Scientist: An aspartate stands out amid a largely hydrophobic, helical surface on our target, an acyl-CoA dehydrogenase C-terminal domain-containing protein from Mycobacterium tuberculosis.

The target sequence is QMCIRDRALTDVQGMAAALTGYLMAAQQDVTSLYKVGLGSVRFLMSVGDLIIGWLLQRQAAVAVAALDAGATGDERSFYEGKVAVASFFAKNFLPLLTSTREVIETLDNDIMELDEAAF

The starting design, a 70-residue minibinder, is SPREKLLEDAFKLLDKLKEPFEAVDDDIGSLLREKSGKDPSEKKLSPISFPLDTDDAFRQIKRRAIFYLS

Predicted structure:
């Protein structure tokens, strides 16, 4: 899970760098601004999942400490749930950020160059 | 509570990240309208603006955070 969250952070940093590059390039070619628009929502959603995954890990660390301290009954079940959800999110959602980064890094403007009649 | 504080801090960070993207959407629309009206022989720019729906994205992020962190 440490490796998964570290990769997710690297992926979001890569997305931000790509979008910044497209924004800077717009001074030379204004159509590069299209790529910022095409990638921004997916970047925002990715930052959201990175933050959620990070916060879940912090909750899980607290939960592990309470379980190690001997939590029982309903309290134990609660903390076990926190650990399980954090693991689930990291395994099921954070790896997807790598493919999102690849898409953002390779954006083209083909969809923006279609004639209005195609819509 | 510490969980409520954590969620509140996370949402403040997300609010700060949202604002630049909304400004970019306005800039894209303005630049496209200006550019397309100045060179009728140039075909590479479309009059279609690509709206950033950051409000919907932010709403989805908040729903996900409440679901998983609760």
């Amino acid at each position: 899970q440490m490796c998964i969250r570290d990769r997710a952070l690297t992926d979001v940093q890569g997305m931000a760098a790509a979008l910044t590059g497209y924004l800077m390039a717009a001074q030379q070619d204004v159509t590069s601004l299209y790529k910022v628009g095409l990638g921004s929502v997916r970047f925002l959603m990715s930052v959201g999942d990175l933050i959620i995954g990070w916060l879940l890990q912090r909750q899980a660390a607290v939960a592990v400490a309470a379980l190690d301290a001997g939590a029982t009954g309903d309290e134990r079940s609660f903390y076990e749930g926190k650990v399980a959800v954090a693991s689930f999110f990291a395994k099921n959602f954070l790896p997807l950020l790598t493919s999102t980064r690849e898409v953002i890094e390779t954006l083209d403007n083909d969809i923006m160059e279609l004639d209005e009649a195609a819509f | 509570s510490p969980r409520e504080k954590l969620l509140e801090d996370a949402f403040k960070l997300l609010d700060k990240l949202k604002e630049p993207f909304e400004a970019v959407d306005d800039d894209i629309g303005s630049l496209l309208r200006e550019k397309s009206g100045k060179d009728p022989s140039e075909k590479k720019l479309s009059p279609i603006s690509f709206p950033l729906d950051t409000d919907d994205a932010f709403r989805q992020i908040k729903r996900r955070a409440i679901f998983y962190l609760s």

Colleague: That is target D49, which forms a salt bridge with binder R64. The binder lays three helices against the site. All structures and outcomes here are computed, and no experiment backs them.

Scientist: Take the binder mutation Y68→W. The tyrosine, in helix 3, packs against target L56, F88, F89 and F93.

Colleague: It is predicted to be harmless, with no gain, so the start remains the running best. Tryptophan keeps the three phenylalanines and trades L56 for I52 and V85. This hydrophobic patch seems to accept either aromatic ring.

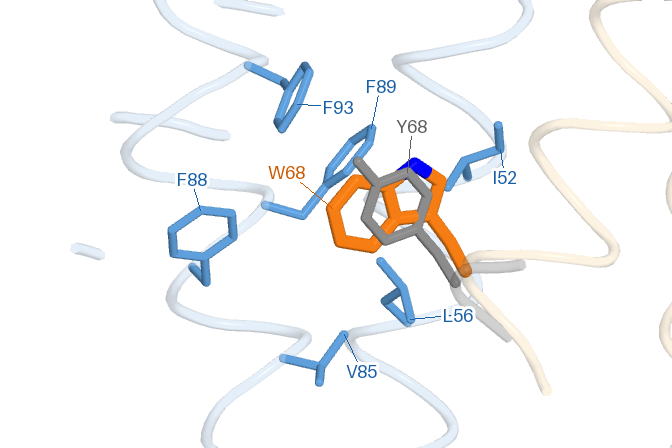
Y68→W beside target I52, L56, V85, F88, F89 and F93, with the old side chain gray, the new one orange and target residues blue. These views use one predicted model apiece and draw its polar contacts as dashes; the text goes by what most predictions agree on, which may be fewer bonds.

Scientist: What about L17→M, where the helix 1 leucine rests on target V47?

Colleague: The variant ranks about level and is not kept. Methionine meets the same valine, so one medium-sized nonpolar side chain apparently substitutes for another.

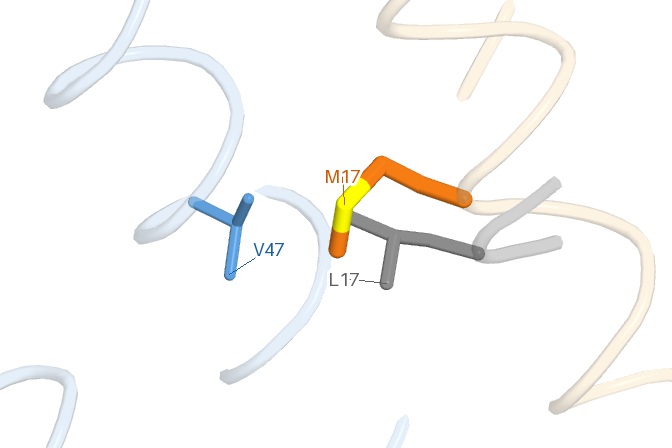
L17→M with target V47.

Scientist: And F50→L + Y68→K? F50, in helix 2, covers target G37, L38 and M112, while Y68 sits on the phenylalanine patch.

Colleague: The pair is predicted to destabilize the complex and is dropped. No reliable binding pose emerges. Leucine offers less surface than phenylalanine, and lysine brings a charge to an oily patch. Either could be responsible.

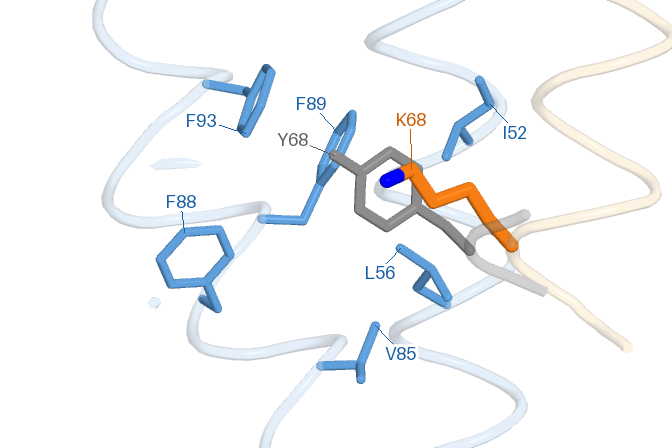
Y68→K near target L56, F88, F89 and F93.

Scientist: How does D27→N fare? That helix 1 aspartate only grazes target L33.

Colleague: It is computed to be neutral, and D27 stays. Asparagine makes no lasting contact with the target, which suggests the charge at this peripheral position matters little.

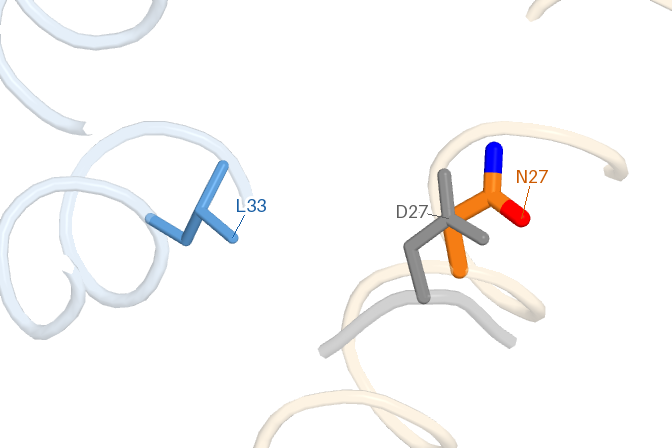
D27→N with target L33.

Scientist: In helix 3, I61 lies against target L44, M45 and G48. What happens with I61→Y?

Colleague: That ranks worse, so isoleucine stays. The variant has no dependable pose to inspect. Glycine lets a neighboring helix approach closely, and I infer that the space over G48 fits isoleucine but is too tight for a long, rigid ring.

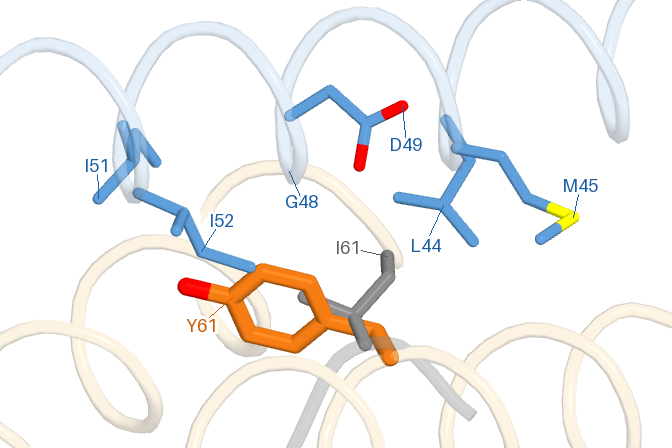
I61→Y among target L44, M45, G48, D49, I51 and I52.

Scientist: What of L6→E, replacing a helix 1 leucine that touches target L55?

Colleague: The ranking hardly moves, and the mutation is left behind. Glutamate just brushes target L55 and R58, without a salt bridge to the arginine. The position is probably exposed enough to tolerate a charge.

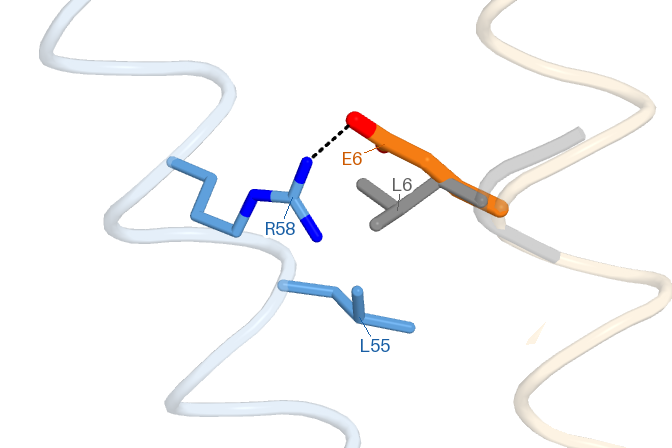
L6→E with target L55 and R58.

Scientist: Consider L32→I + S46→R. Both original residues meet target Y34, L32 by packing from helix 1 and S46 through a backbone hydrogen bond from helix 2.

Colleague: Together they are computed to be neutral and are not adopted. I32 shifts to target L33. R46 keeps the Y34 bond, hydrogen-bonds to the backbone of target M112 and L114, and lies against E116. Binder L45 gains target V30, while binder I48 loses target F119. The gains and losses may cancel.

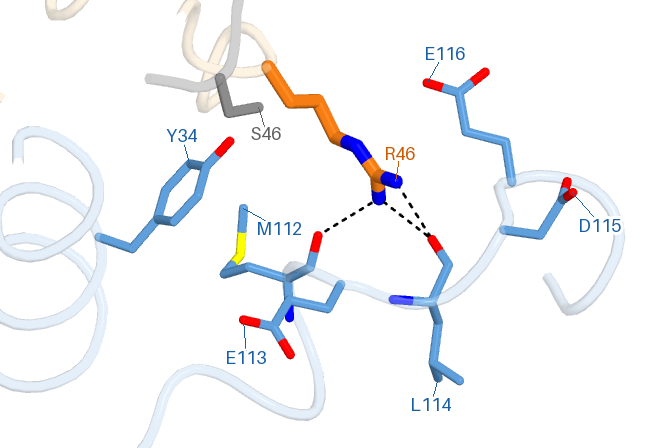
S46→R near target Y34, M112, L114 and E116, with the old binder laid onto the new pose.

Scientist: And L6→Y + I48→R? L6 contacts target L55, and I48, in helix 2, contacts target F119.

Colleague: This variant ranks alongside the running best without replacing it. Y6 settles against target Q59, and R48 finds no steady partner. Neither original contact looks essential in this design.

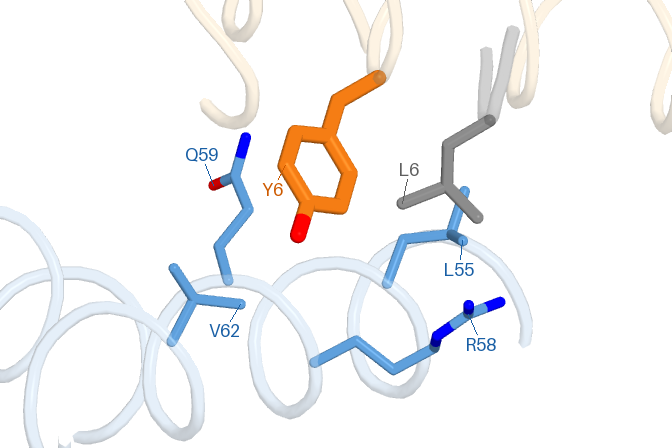
L6→Y with target L55, R58, Q59 and V62.

Scientist: Suppose we combine L31→I + Y68→W. L31, in helix 1, touches target V30 and L33, and Y68 has its aromatic patch.

Colleague: The combination is predicted to be harmless but no better, so it is set aside. I31 holds only L33, and W68 packs as it does alone. Binder L6 loses target L55, and binder L69 loses its backbone hydrogen bond to target K82. These peripheral contacts seem easy to spare.

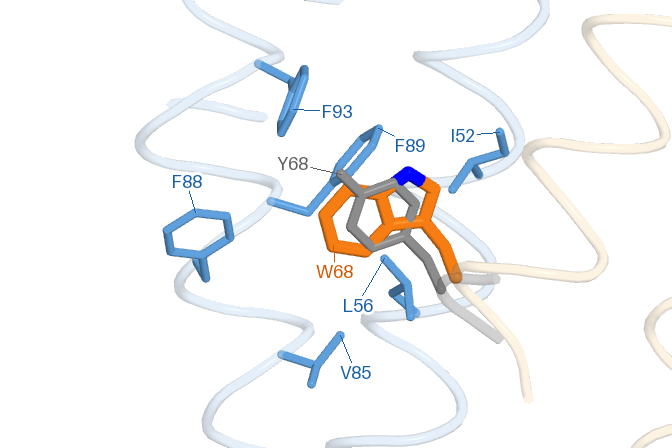
Y68→W with target I52, L56, V85, F88, F89 and F93.

Scientist: How about L52→I, in helix 2, where leucine lies over target G37?

Colleague: It ranks about the same, leaving the start in place. Isoleucine covers that glycine too, so the shape of the branch seems unimportant. Elsewhere, binder R3 and L13 pick up target F78 and W54 respectively, with no evident benefit.

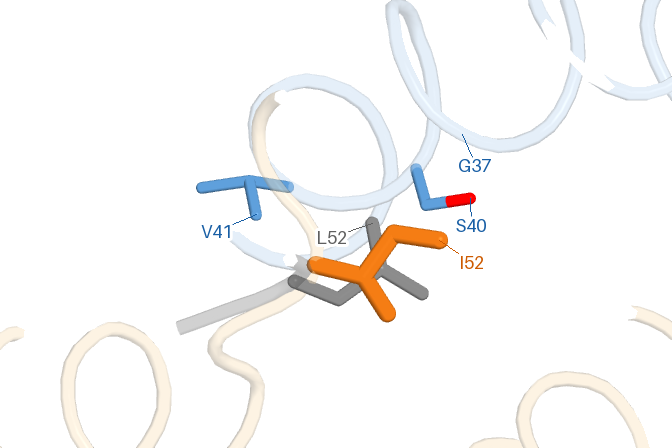
L52→I with target G37, S40 and V41.

Scientist: Its neighbor P51 has no steady contact with the target. What does P51→I do?

Colleague: It is predicted to stabilize the complex and becomes the running best. Isoleucine lightly touches target G37, L38 and V41, while binder L69 loses its backbone bond to target K82. Such faint contacts explain little. Replacing proline restores a backbone NH, which may help helix 2 sit better.

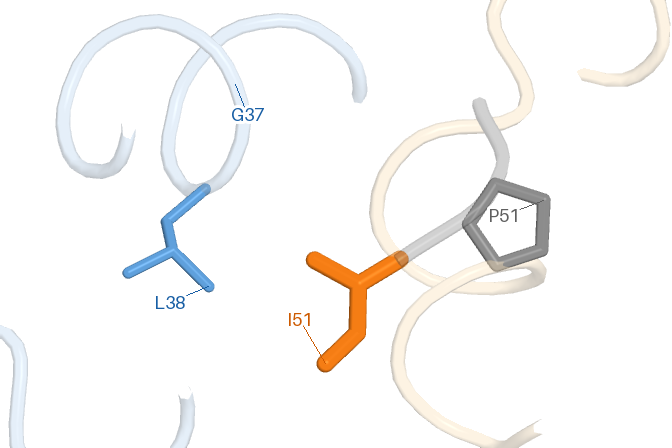
P51→I near target G37 and L38, with the old binder laid onto the new pose.

Scientist: In that design, K35 of helix 1 hydrogen-bonds to the backbone of target M112. What about K35→W?

Colleague: It is computed to be strongly unfavorable and is discarded. The complex has no trustworthy pose. A slender, flexible lysine can reach a backbone carbonyl, whereas tryptophan probably forfeits that bond and crowds the area.

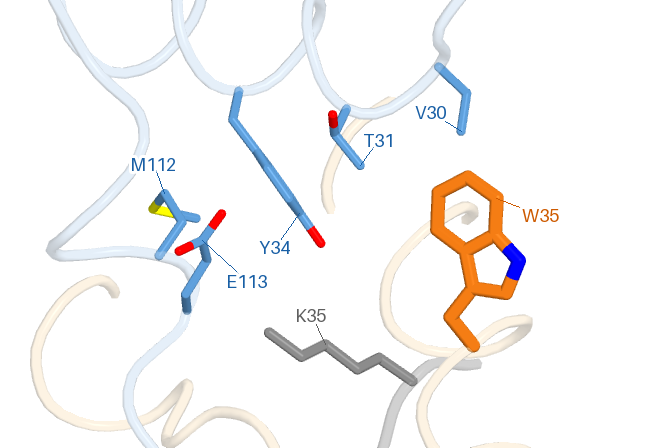
K35→W near target V30, Y34 and M112, with the variant laid onto the earlier design's pose.

Scientist: Binder I48 now packs against target M112 and F119. Does I48→V change things?

Colleague: It is predicted to be harmless, without an advantage, so I48 remains. Valine keeps M112 and exchanges F119 for I111. Given the earlier tolerance of arginine, this position seems undemanding.

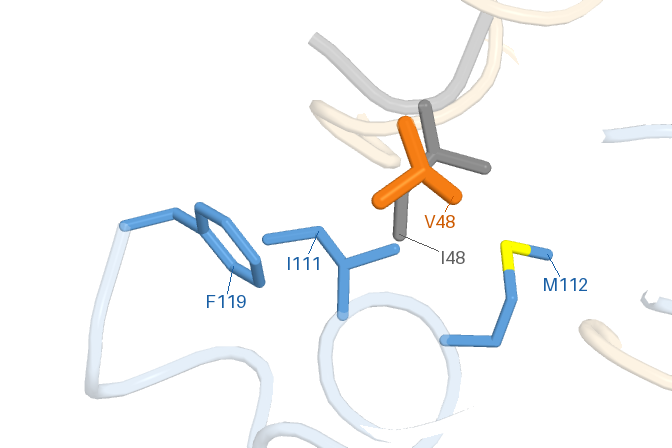
I48→V with target I111, M112 and F119.

Scientist: And K43→N? This helix 2 lysine has no consistent target partner.

Colleague: The variant ranks better and takes over as the running best, carrying I51 along. Asparagine has no steady partner here either, so the contacts don't explain the gain. An effect on the binder's local conformation is one possibility.

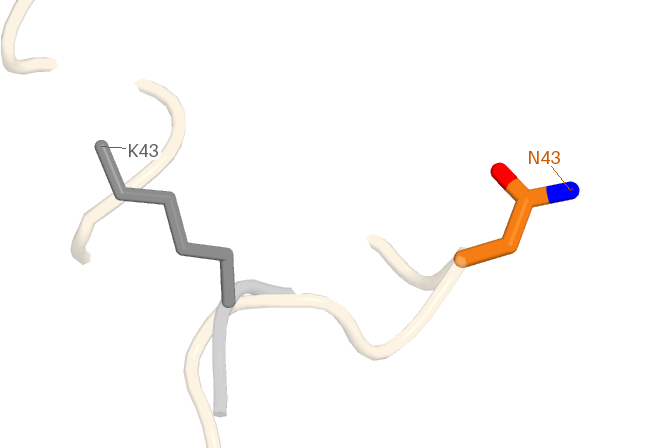
K43→N, with the old binder laid onto the new pose and no target residue close enough to draw.

Scientist: What about I28→A + K44→R? I28, in helix 1, packs on target L33 and Y34, and K44, in helix 2, skims target E116 and F119.

Colleague: The pair is predicted to be harmful and is not carried forward. A28 retains only L33, and R44 only a glancing contact with F119. Less hydrophobic cover on Y34 is a plausible cause, but the arginine could contribute too.

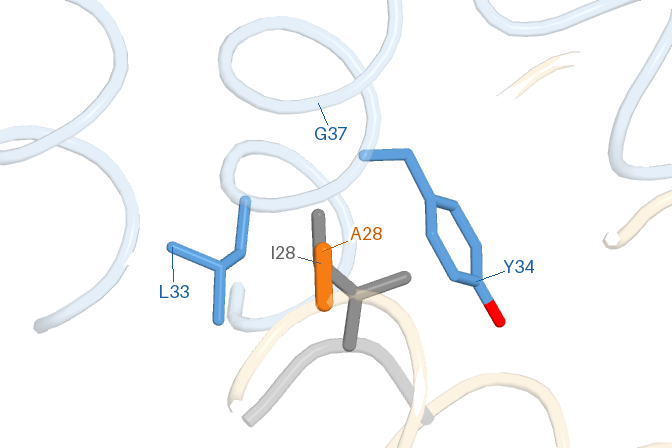
I28→A with target L33, Y34 and G37.

Scientist: Take L7→I + L69→Y. L7, in helix 1, has no stable target contact. L69, in helix 3, meets target L55 and L56 and makes a backbone hydrogen bond to Q59.

Colleague: This is predicted to stabilize the complex greatly, and both mutations join the running best. I7 reaches target L55, and Y69 lies against L55 and Q59. Binder R3 gains a hydrogen bond to Q59 and binder L6 gains target W54 and R58, though binder L32 loses target M112. The two helices seem to close around L55 together, but neither mutation can be credited separately.

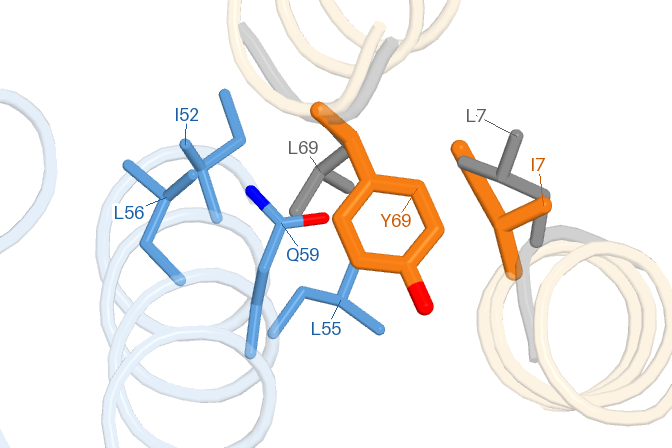
L7→I + L69→Y with target I52, L55, L56 and Q59.

Scientist: P40, in the binder loop before helix 2, makes no regular contact with the target. How does P40→I rank?

Colleague: Far worse, so the proline stays. There is no convincing pose, and no lost direct contact to blame. Proline restricts the backbone, and in this loop it may set the turn that positions helix 2.

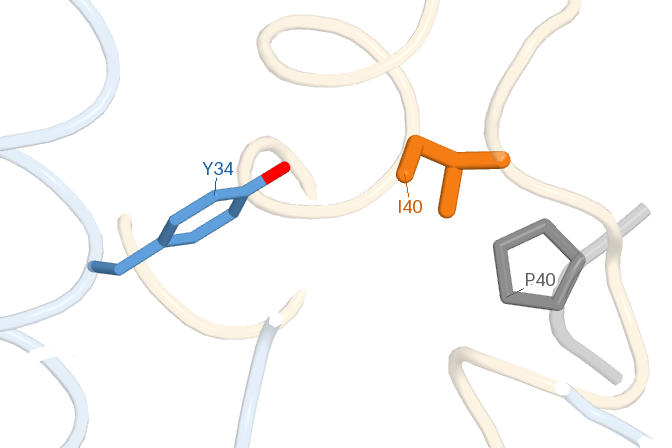
P40→I near target Y34, with the variant laid onto the earlier design's pose.

Scientist: What happens with E42→K + P47→T, both in helix 2? E42 has no steady target contact, and P47 rests on target F119.

Colleague: The pair is computed to be favorable and becomes the running best. K42 still has no partner, and T47 keeps F119. Binder S41 gains hydrogen bonds to target E116, one through the backbone, and binder L32 regains target M112. Perhaps the segment reseats, helped by losing a proline or by removing a negative charge from the segment facing E116. The two effects are not separated.

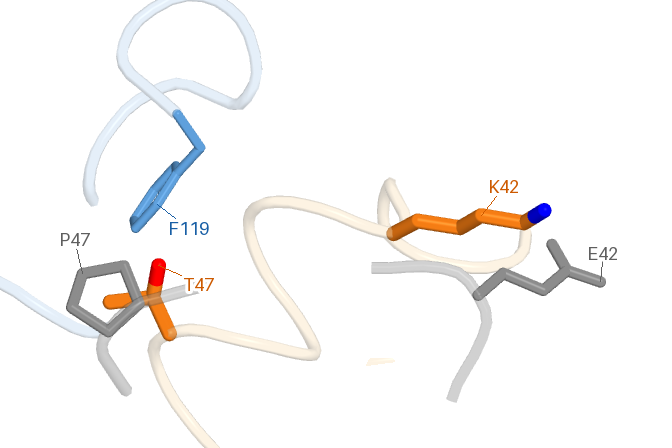
E42→K + P47→T with target F119.

Scientist: And L6→F + K44→F? L6 now packs against target W54, L55 and R58. K44 hydrogen-bonds to the backbone of target M112 and L114, lies against E116 and F119, and forms a salt bridge with E116.

Colleague: That is predicted to destabilize the complex severely, with no credible pose, and is dropped. Phenylalanine can make none of the lysine's polar bonds, so I suspect K44→F. Position 6 tolerates glutamate and tyrosine in earlier variants, but it has more neighbors now and could share the blame.

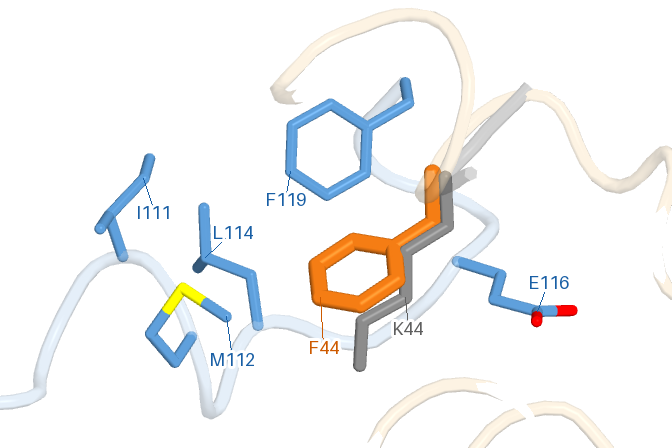
K44→F with target I111, M112, L114, E116 and F119.

Scientist: Which design comes out best overall?

Colleague: The one carrying L7→I + E42→K + K43→N + P47→T + P51→I + L69→Y. It ranks far better than the start, and its interface is predicted with confidence. In it, binder N43 also reaches target F119, packing against it and hydrogen-bonding to its backbone.

Its sequence is SPREKLIEDAFKLLDKLKEPFEAVDDDIGSLLREKSGKDPSKNKLSTISFILDTDDAFRQIKRRAIFYYS

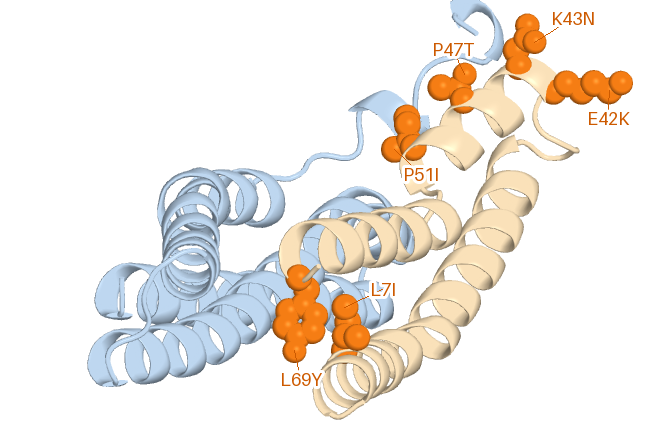
The whole final complex, with the target pale blue, the binder pale orange and side chains that differ from the start as orange spheres.

Scientist: So what does this target want from a binder?

Colleague: The predictions favor close nonpolar packing along the target's helices. Binder F21 and I61 flank target L44, with isoleucine preferred to tyrosine over G48, and binder R64 pairs with target D49. Position 68 suits tyrosine or tryptophan against the phenylalanine patch. Binder I7 and Y69, taken together, enclose target L55, and I28 covers target L33 and Y34.

Around target M112 to F119, the predictions favor polar partners, with binder K44 reaching the backbone and E116, supported by S41 and N43. They also favor keeping K35 and the loop's P40, although proline is better replaced at 51. They argue against large rings at 35 and 61 and, less certainly because those mutations come in pairs, against phenylalanine at 44, lysine at 68 and alanine at 28.